Designing a nanobody against a Bullifex HPt domain-containing protein

The nanobody covers a mostly helical surface of an HPt domain-containing protein from Bullifex. The patch is rich in glutamates, interspersed with lysines, neutral polar residues and a few hydrophobic side chains. All structures and outcomes described here are computed predictions, with no experimental measurement behind them.

Target sequence: MNIKAIASRIGMDYDNVIEDFCGDTSEVRKKLESFITDCNFTALESAVEQNDEELIKKCAHKVKKTGEKLGLTDLVKYAAILEDAKSGKISTSFEVLKNEYNKISEILQKEEEA

Starting nanobody: QVQLQESGGGLVQAGGSLRLSCAASGTTSDVYVDGWYRQAPGKQREWVAGITKSGLTGYADFVKGRFTISRDNAKNTVFLQMNSLKPEDTAVYYCNRAKTMASLSEGPWGKGTQVTVSS

The predicted pose of the binder on its target:
């Protein structure tokens, strides 16, 4: 996986992320691979399906924290919006977050298979 | 449209093992994920495990360490090796294929394969 080459496509603040990991690009790669198969998003998806607003907030917060660690600035923005969303906005806010998650995941998977 | 056929379910005593198979017809894109879900009577379908085309794996917290997902690309088949089975693992197990882990939950769903774990 060539992280620098895809950083802008996945919305990653590359320089800040590399600095935060003290130059350990191998660890950044590991975290990105974990993102592809991570259970936090499937837990959020289940919480939305159950219409459990407290669990949605909790799971959205976890997705936001993951995005912050990986410098995924748009993902963080959309996760924060969902975390703070009122009942009538949850479905729309979740779909925006899901679209961003899917975009990032597809790019990472294609880079892994190359 | 992807056709999926689950098999390998059955009745087993607690502590036992089963190996589930999911035969998929063809591939519809360059990027895909296969996953296993399960549904016990009266409960929501829940994600168990997933595997990317490249072999990256992920597991739900409750099954990590006991189950192993794998694939045979030549046969276009995904497996779930289930060890140390517990009565609470009793469910119909479904497989699915999608572009991402997040899209696996959208279906379509097959008939599944019944796993029954007796105490």
């Amino acid at each position: 996986m060539n992280i620098k080459a895809i950083a802008s496509r996945i919305g990653m603040d590359y320089d800040n992320v590399i600095e935060d990991f003290c130059g350990d690009t191998s660890e950044v790669r590991k975290k990105l691979e974990s993102f592809i198969t991570d259970c936090n998003f499937t837990a959020l998806e289940s919480a939305v399906e159950q219409n459990d607003e407290e669990l949605i907030k909790k799971c959205a917060h976890k997705v936001k924290k993951t995005g912050e660690k990986l410098g995924l600035t748009d993902l963080v923005k959309y996760a924060a919006i969902l975390e703070d969303a009122k009942s009538g906005k949850i479905s729309t806010s979740f779909e925006v977050l899901k679209n961003e998650y899917n975009k990032i995941s597809e790019i990472l998977q294609k880079e892994e298979e190359a | 449209q992807v056709q999926l056929q689950e098999s390998g379910g059955g009745l087993v005593q607690a502590g036992g093992s089963l190996r589930l198979s999911c035969a998929a017809s063809g591939t519809t894109s360059d990027v895909y994920v296969d996953g296993w879900y399960r549904q016990a009577p009266g409960k929501q379908r829940e994600w168990v495990a997933g595997i990317t085309k490249s072999g990256l794996t992920g597991y739900a917290d409750f099954v990590k360490g006991r189950f192993t997902i794998s694939r045979d690309n030549a046969k276009n088949t995904v497996f779930l090796q289930m060890n140390s089975l517990k009565p609470e693992d009793t469910a119909v197990y479904y497989c699915n294929r999608a572009k991402t882990m997040a899209s696996l939950s959208e279906g379509p769903w097959g008939k599944g394969t019944q796993v029954t774990v007796s105490s």

At the outset, the binder's CDR2 loop rests Leu56 against target Glu33 and Glu112, and Lys53 against target Glu113. CDR3 follows the target helix from Lys98 to Gln109 and reaches across to target Thr37 and Glu45. The binder's Val31 in CDR1 and Trp47 in the framework also make contact. Each step modifies the working design, meaning the best one so far.

1. Aspartate in place of Thr57 and tyrosine in place of Gly58 are predicted to be severely damaging. Binder Thr57 had a backbone hydrogen bond with target Thr37, which Gly58 also grazed, and the variant cannot be placed reliably. Added charge or bulk may fit poorly here. Neither swap is kept.

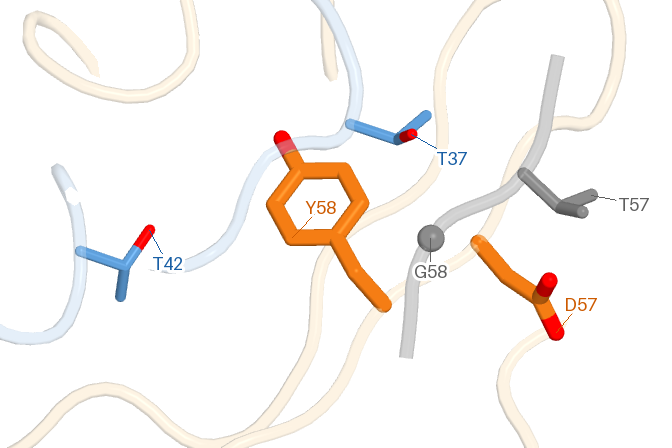
Tyrosine in place of Gly58 and aspartate in place of Thr57 (old side chains gray, new orange), with target Thr37 and Thr42 (blue). The close-ups each come from a single predicted structure, whose polar contacts are dashed; the description keeps to bonds found in a majority of the models.

2. With lysine in place of Asp30, glutamate in place of Lys53, asparagine in place of Leu56 and valine in place of Tyr59, the modelled interaction gets much weaker. Binder Lys53 and Leu56 lay against target glutamates, and no dependable pose remains. Repulsion between the new Glu53 and target Glu113 is one possible cause. The set is dropped.

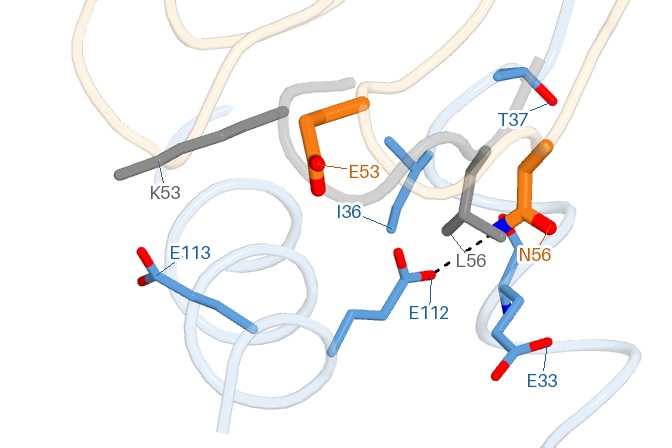
Asparagine in place of Leu56 and glutamate in place of Lys53, with target Glu33, Glu112 and Glu113.

3. Arginine in place of both Lys53 and Lys99 is favored by the calculation. Binder Arg53 still lies against target Glu113. Binder Arg99 keeps the backbone hydrogen bond to target Gln109 and adds a salt bridge to its contact with target Glu106. Arginine's longer reach and broad charged group plausibly suit this acidic helix. Both swaps enter the working design.

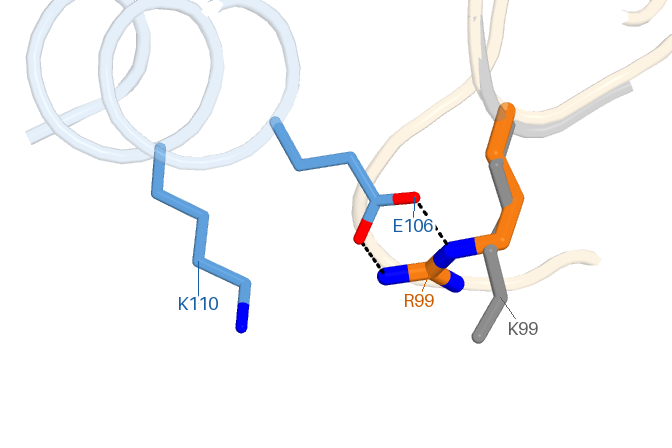
Arginine in place of Lys99, with target Glu106 and Lys110.

4. Phenylalanine in place of Asp30 and leucine in place of Ser54 are predicted to be tolerated, with little net change. Binder position 30 loses its faint contacts. Binder Leu54 settles against target Glu112 and Glu113, and binder Val31 also reaches Glu113, but binder Leu56 leaves Glu112. These shifts may cancel, and the working design stands.

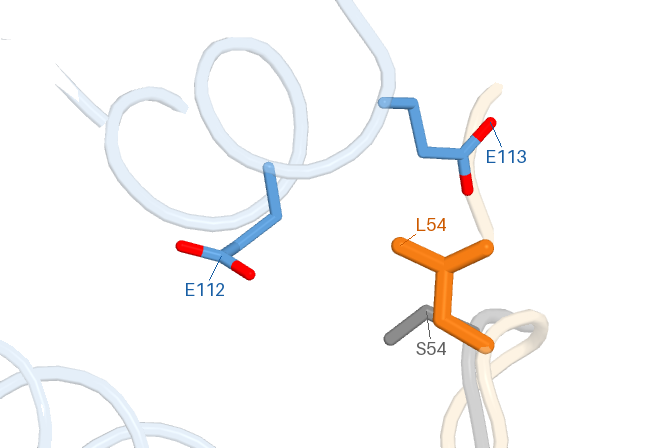
Leucine in place of Ser54, with target Glu112 and Glu113.

5. For asparagine in place of Asp30, phenylalanine in place of Val33, isoleucine in place of Leu56 and leucine in place of binder Glu106, the predicted effect is strongly negative. Leucine cannot reproduce the glutamate's salt bridge to target Lys98, but without a trustworthy pose no single swap can be blamed. All are discarded.

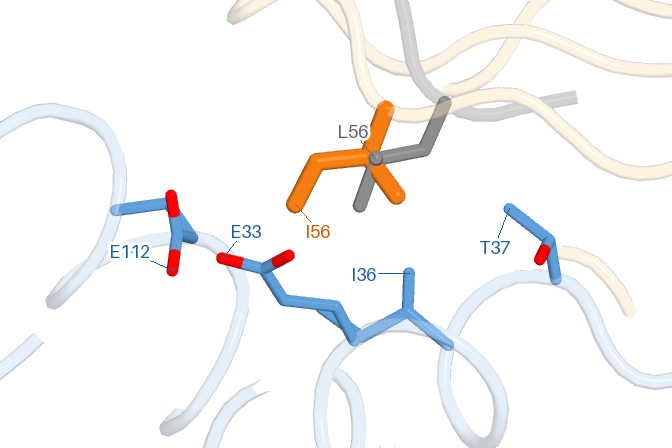
Isoleucine in place of Leu56, with target Glu33, Ile36, Thr37 and Glu112.

6. Leucine in place of Tyr32, glutamine in place of both Gly58 and Arg99, and arginine in place of Thr100 are heavily disfavored by the calculation. Binder Arg99 supplied the salt bridge to target Glu106, and Thr100 a hydrogen bond to target Asn102. Disturbing both may be why the variant finds no convincing placement. It is set aside.

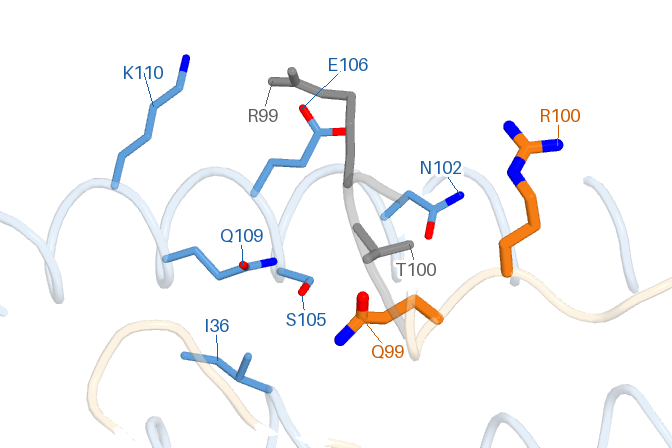
Glutamine in place of Arg99 and arginine in place of Thr100, overlaid on the earlier pose, with target Asn102, Glu106 and Gln109.

7. Asparagine in place of Asp30 and aspartate in place of binder Ser105 make the modelled interaction weaker. The serine hydrogen-bonded to target Glu45, whereas the aspartate brings like charge near target Glu45 and Glu95. It pairs with target Lys98, but binder Glu106 loses that salt bridge. Repulsion probably outweighs new backbone hydrogen bonds from binder Ser103 and Leu104 to target Glu45. Binder position 30 stays peripheral, and neither swap is retained.

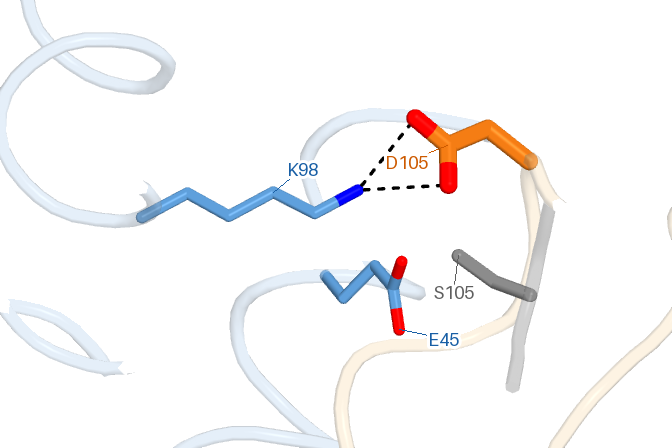
Aspartate in place of binder Ser105, with target Glu45 and Lys98 and the old binder overlaid on the new pose.

8. Tyrosine in place of Leu56 and glycine in place of Tyr59 are predicted to be very damaging. Binder Tyr56 retains contact with target Glu33 and Glu112 and gains a hydrogen bond to the former, while position 59 still skims target Cys39. The contacts do not explain the loss, though glycine might loosen the strand supporting CDR2. The working design is unchanged.

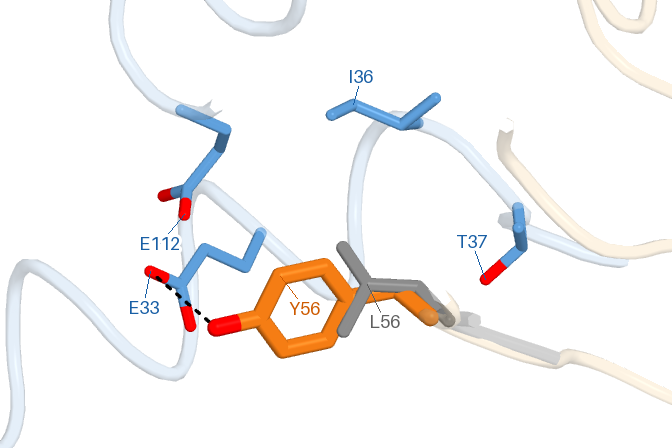
Tyrosine in place of Leu56, with target Glu33, Ile36, Thr37 and Glu112.

9. Lysine in place of Arg99 and isoleucine in place of Met101 are predicted to be advantageous. Binder position 99 gives up its salt bridge to target Glu106. Where methionine met only target Thr37, the branched isoleucine also touches target Thr42 and Tyr101, and this wider packing seems to more than compensate. Both swaps carry forward.

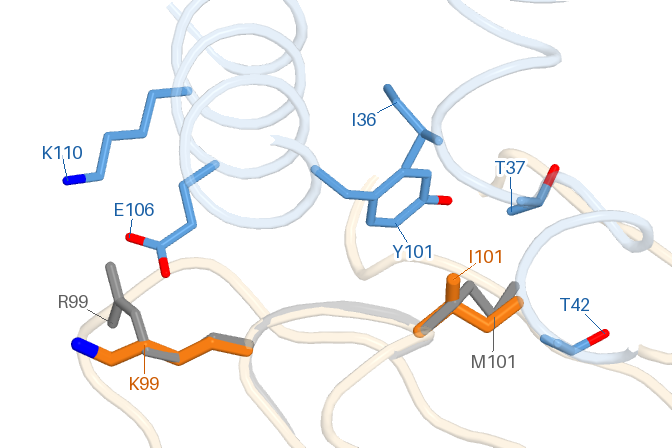
Isoleucine in place of Met101 and lysine in place of Arg99, with target Thr37, Thr42, Tyr101 and Glu106.

10. With glycine in place of both Ala98 and Ala102, arginine in place of Lys99 and valine in place of Thr100, the modelled interaction gets stronger. Binder Arg99 restores the salt bridge to target Glu106. Binder Val100 stays against target Asn102 and Ser105 without threonine's hydrogen bond. Binder Gly102 trades contact with target Phe41, Lys98 and Tyr101 for a backbone hydrogen bond to target Thr42, while binder position 98 remains off the interface. Elsewhere, binder Gln44, Thr52 and Ser54 engage target Gln50, Gln109 and Glu112 respectively, although binder Thr57 loses its hydrogen bond and Ile101 its recent gains. The glycines may let the loop reseat, but no swap is isolated. All join the working design.

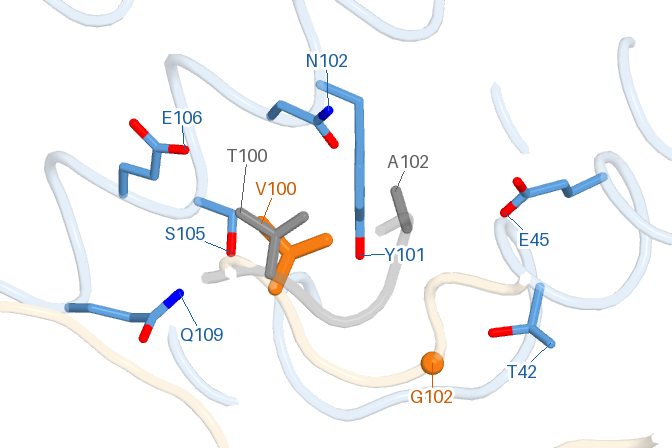
Valine in place of Thr100 and glycine in place of Ala102, with target Thr42, Tyr101, Asn102 and Ser105.

11. Alanine in place of Val31, histidine in place of Tyr32, leucine in place of Arg53 and valine in place of Leu56 have a large negative predicted effect. Binder Val31 covered target Gln109 and Lys110, Arg53 met target Glu113, and Leu56 spanned target Glu33, Ile36 and Glu112. Shorter side chains and lost charge may account for the now uncertain pose. Nothing carries forward.

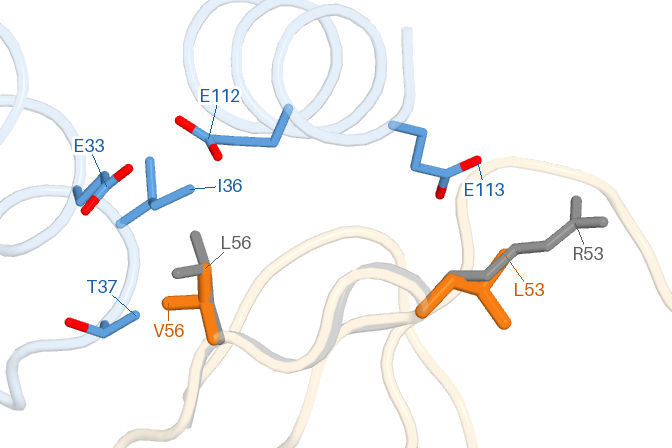
Valine in place of Leu56 and leucine in place of Arg53, overlaid on the earlier pose, with target Glu33, Glu112 and Glu113.

12. Serine in place of Val100 and asparagine in place of Ser103 are strongly disfavored by the calculation. Binder Ser100 touches target Tyr101 and hydrogen-bonds to target Asn102, but lacks valine's packing against that asparagine and target Ser105. Binder Asn103 remains marginal, and the binder's Gln44 and Ser54 lose target Gln50 and Glu112 respectively. A hydrogen bond appears a poor substitute for valine's shape, and the pair is dropped.

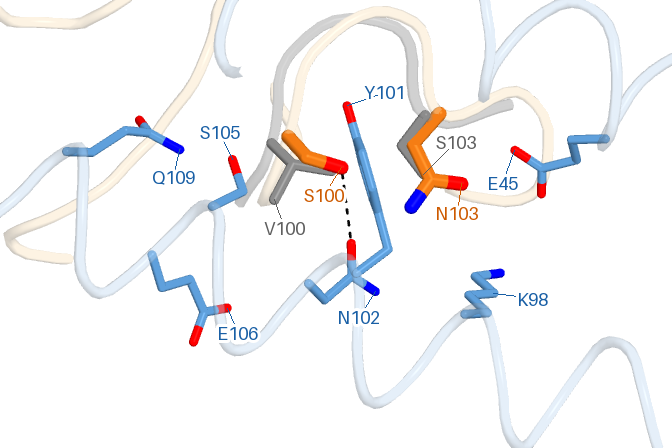
Serine in place of Val100 and asparagine in place of Ser103, with target Glu45, Tyr101, Asn102 and Ser105.

13. Tyrosine in place of both Val33 and Leu104, leucine in place of Thr57 and glutamine in place of Val100 are predicted to be highly damaging. Binder Leu104 nestled among target Thr42, Glu45, Ser46 and Glu49. Every replacement is larger, so crowding is plausible, but the pose is too doubtful to tell. The working design stands.

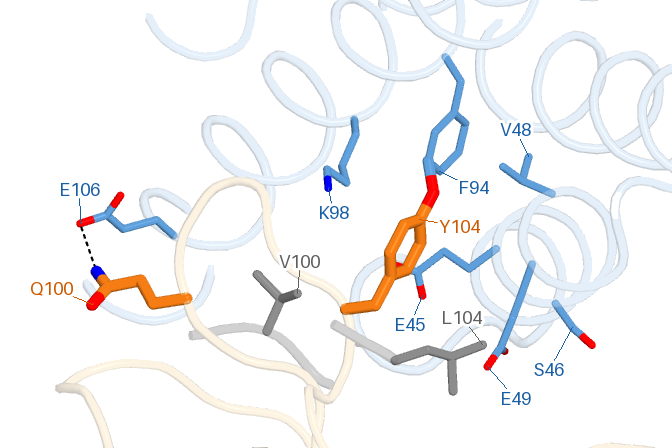
Tyrosine in place of Leu104 and glutamine in place of Val100, with target Glu45, Ser46, Glu49 and Glu106.

14. Leucine in place of Ser54, tyrosine in place of Gly102, glycine in place of Ser103 and arginine in place of Leu104 leave the modelled interaction far weaker. No reliable pose emerges. Since binder Leu54 was tolerated in step 4, suspicion falls on CDR3, where Gly102 and Leu104 sat close to target Thr42 and bulk may not fit. None is kept.

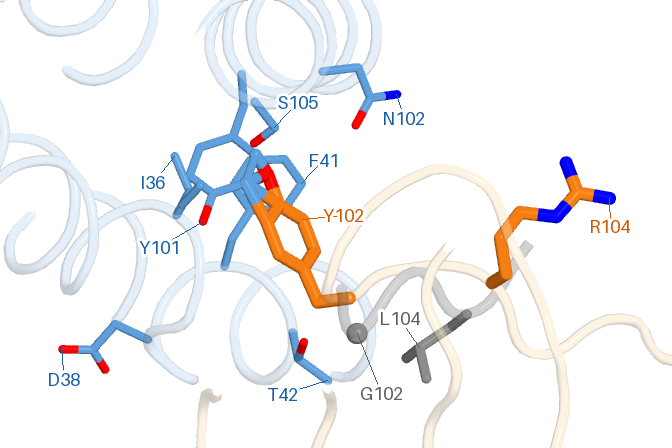
Arginine in place of Leu104 and tyrosine in place of Gly102, with target Phe41, Thr42 and Tyr101.

15. For lysine in place of Arg53 and proline in place of Arg99, the predicted effect is negative. Binder Lys53 still meets target Glu113. Binder Pro99 preserves the backbone hydrogen bond to target Gln109 but neither touches nor pairs with target Glu106, which is the likelier cost. Binder Ser54 also leaves target Glu113, and binder Ser105 loses its bond to target Glu45, while binder Leu56 gains target Thr37. Both arginines stay in the working design.

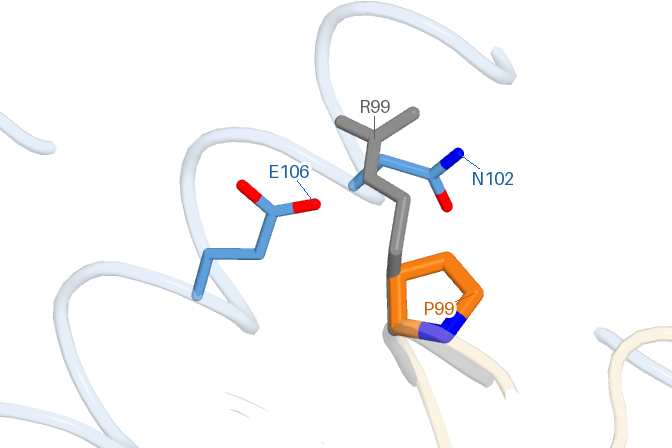
Proline in place of Arg99, with target Asn102 and Glu106.

16. Asparagine in place of Leu56 and lysine in place of Arg99 are sharply disfavored by the calculation. Binder Asn56 offers a hydrogen bond to target Glu112 where leucine covered target Glu33, Ile36 and Glu112. The salt bridge to target Glu106 disappears, as do hydrogen bonds to target Gln50 and Glu45. Because binder Lys99 was part of a favored pair in step 9, losing leucine's packing is probably the larger cost. Neither swap is adopted.

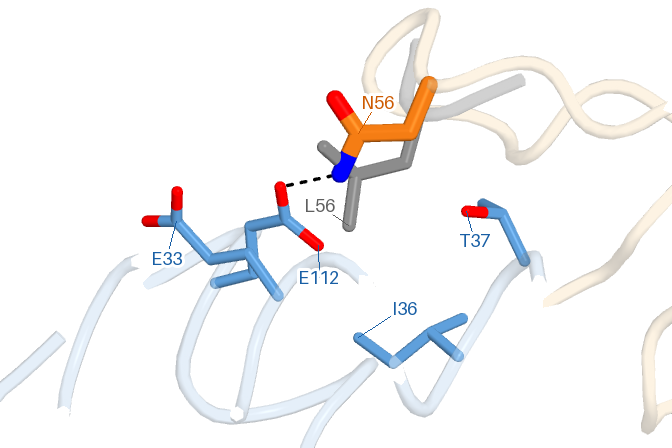
Asparagine in place of Leu56, with target Glu33, Ile36, Thr37 and Glu112.

17. With leucine in place of Thr52, asparagine in place of Val100, threonine in place of Ser103 and methionine in place of Leu104, the modelled interaction gets much weaker. Binder Leu52 adds contact with target Ile36 and Thr37, but binder Leu56 loses Ile36. Binder Asn100 hydrogen-bonds to target Asn102 and Ser105, where valine had packed. Binder Thr103 stays marginal, and Met104 retains only target Thr42. Polar gains again seem not to repay lost packing, and the set is discarded.

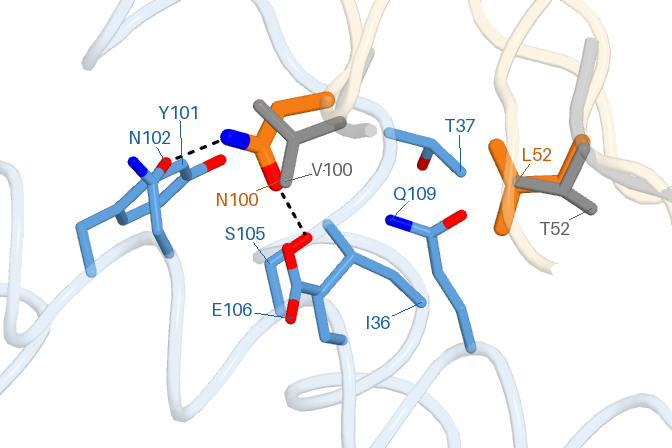
Asparagine in place of Val100 and leucine in place of Thr52, with target Ile36, Thr37, Asn102 and Ser105.

The best design overall comes from step 10. It has a confidently modelled interface and is strongly favored over the start, from which it differs by Arg53, Gly98, Arg99, Val100, Ile101 and Gly102.

Final sequence: QVQLQESGGGLVQAGGSLRLSCAASGTTSDVYVDGWYRQAPGKQREWVAGITRSGLTGYADFVKGRFTISRDNAKNTVFLQMNSLKPEDTAVYYCNRGRVIGSLSEGPWGKGTQVTVSS

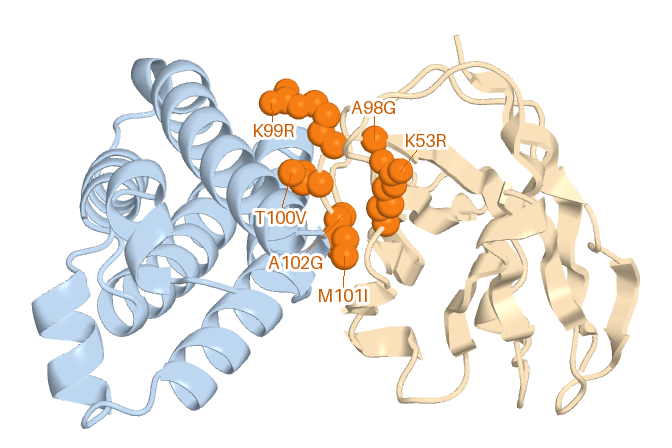
The final complex, with the target pale blue, the binder pale orange and side chains that differ from the start as orange spheres.

Against this target, the predictions favor well-placed positive charge combined with aliphatic packing. Arginine at binder position 99 forms a salt bridge with target Glu106 that lysine does not. Arginine at 53 suits target Glu113, though its separate benefit is untested. Leucine is preferred at binder position 56, over target Ile36 and nearby glutamates, and at 104, along the target helix from Thr42 to Glu49. Within CDR3, the favored combination is compact, branched Val100 and Ile101 followed by Gly102, whose backbone bonds to target Thr42. The binder's Val31, Gln44 and Trp47 support the edges.

The predictions argue against new acidic residues near target glutamates, as at binder positions 53 and 105, and against exchanging the packing at 56 or 100 for hydrogen bonds. Extra bulk at 58, 102 or 104 and the removal of binder Tyr59 also look unfavorable, although each was tried only alongside other swaps.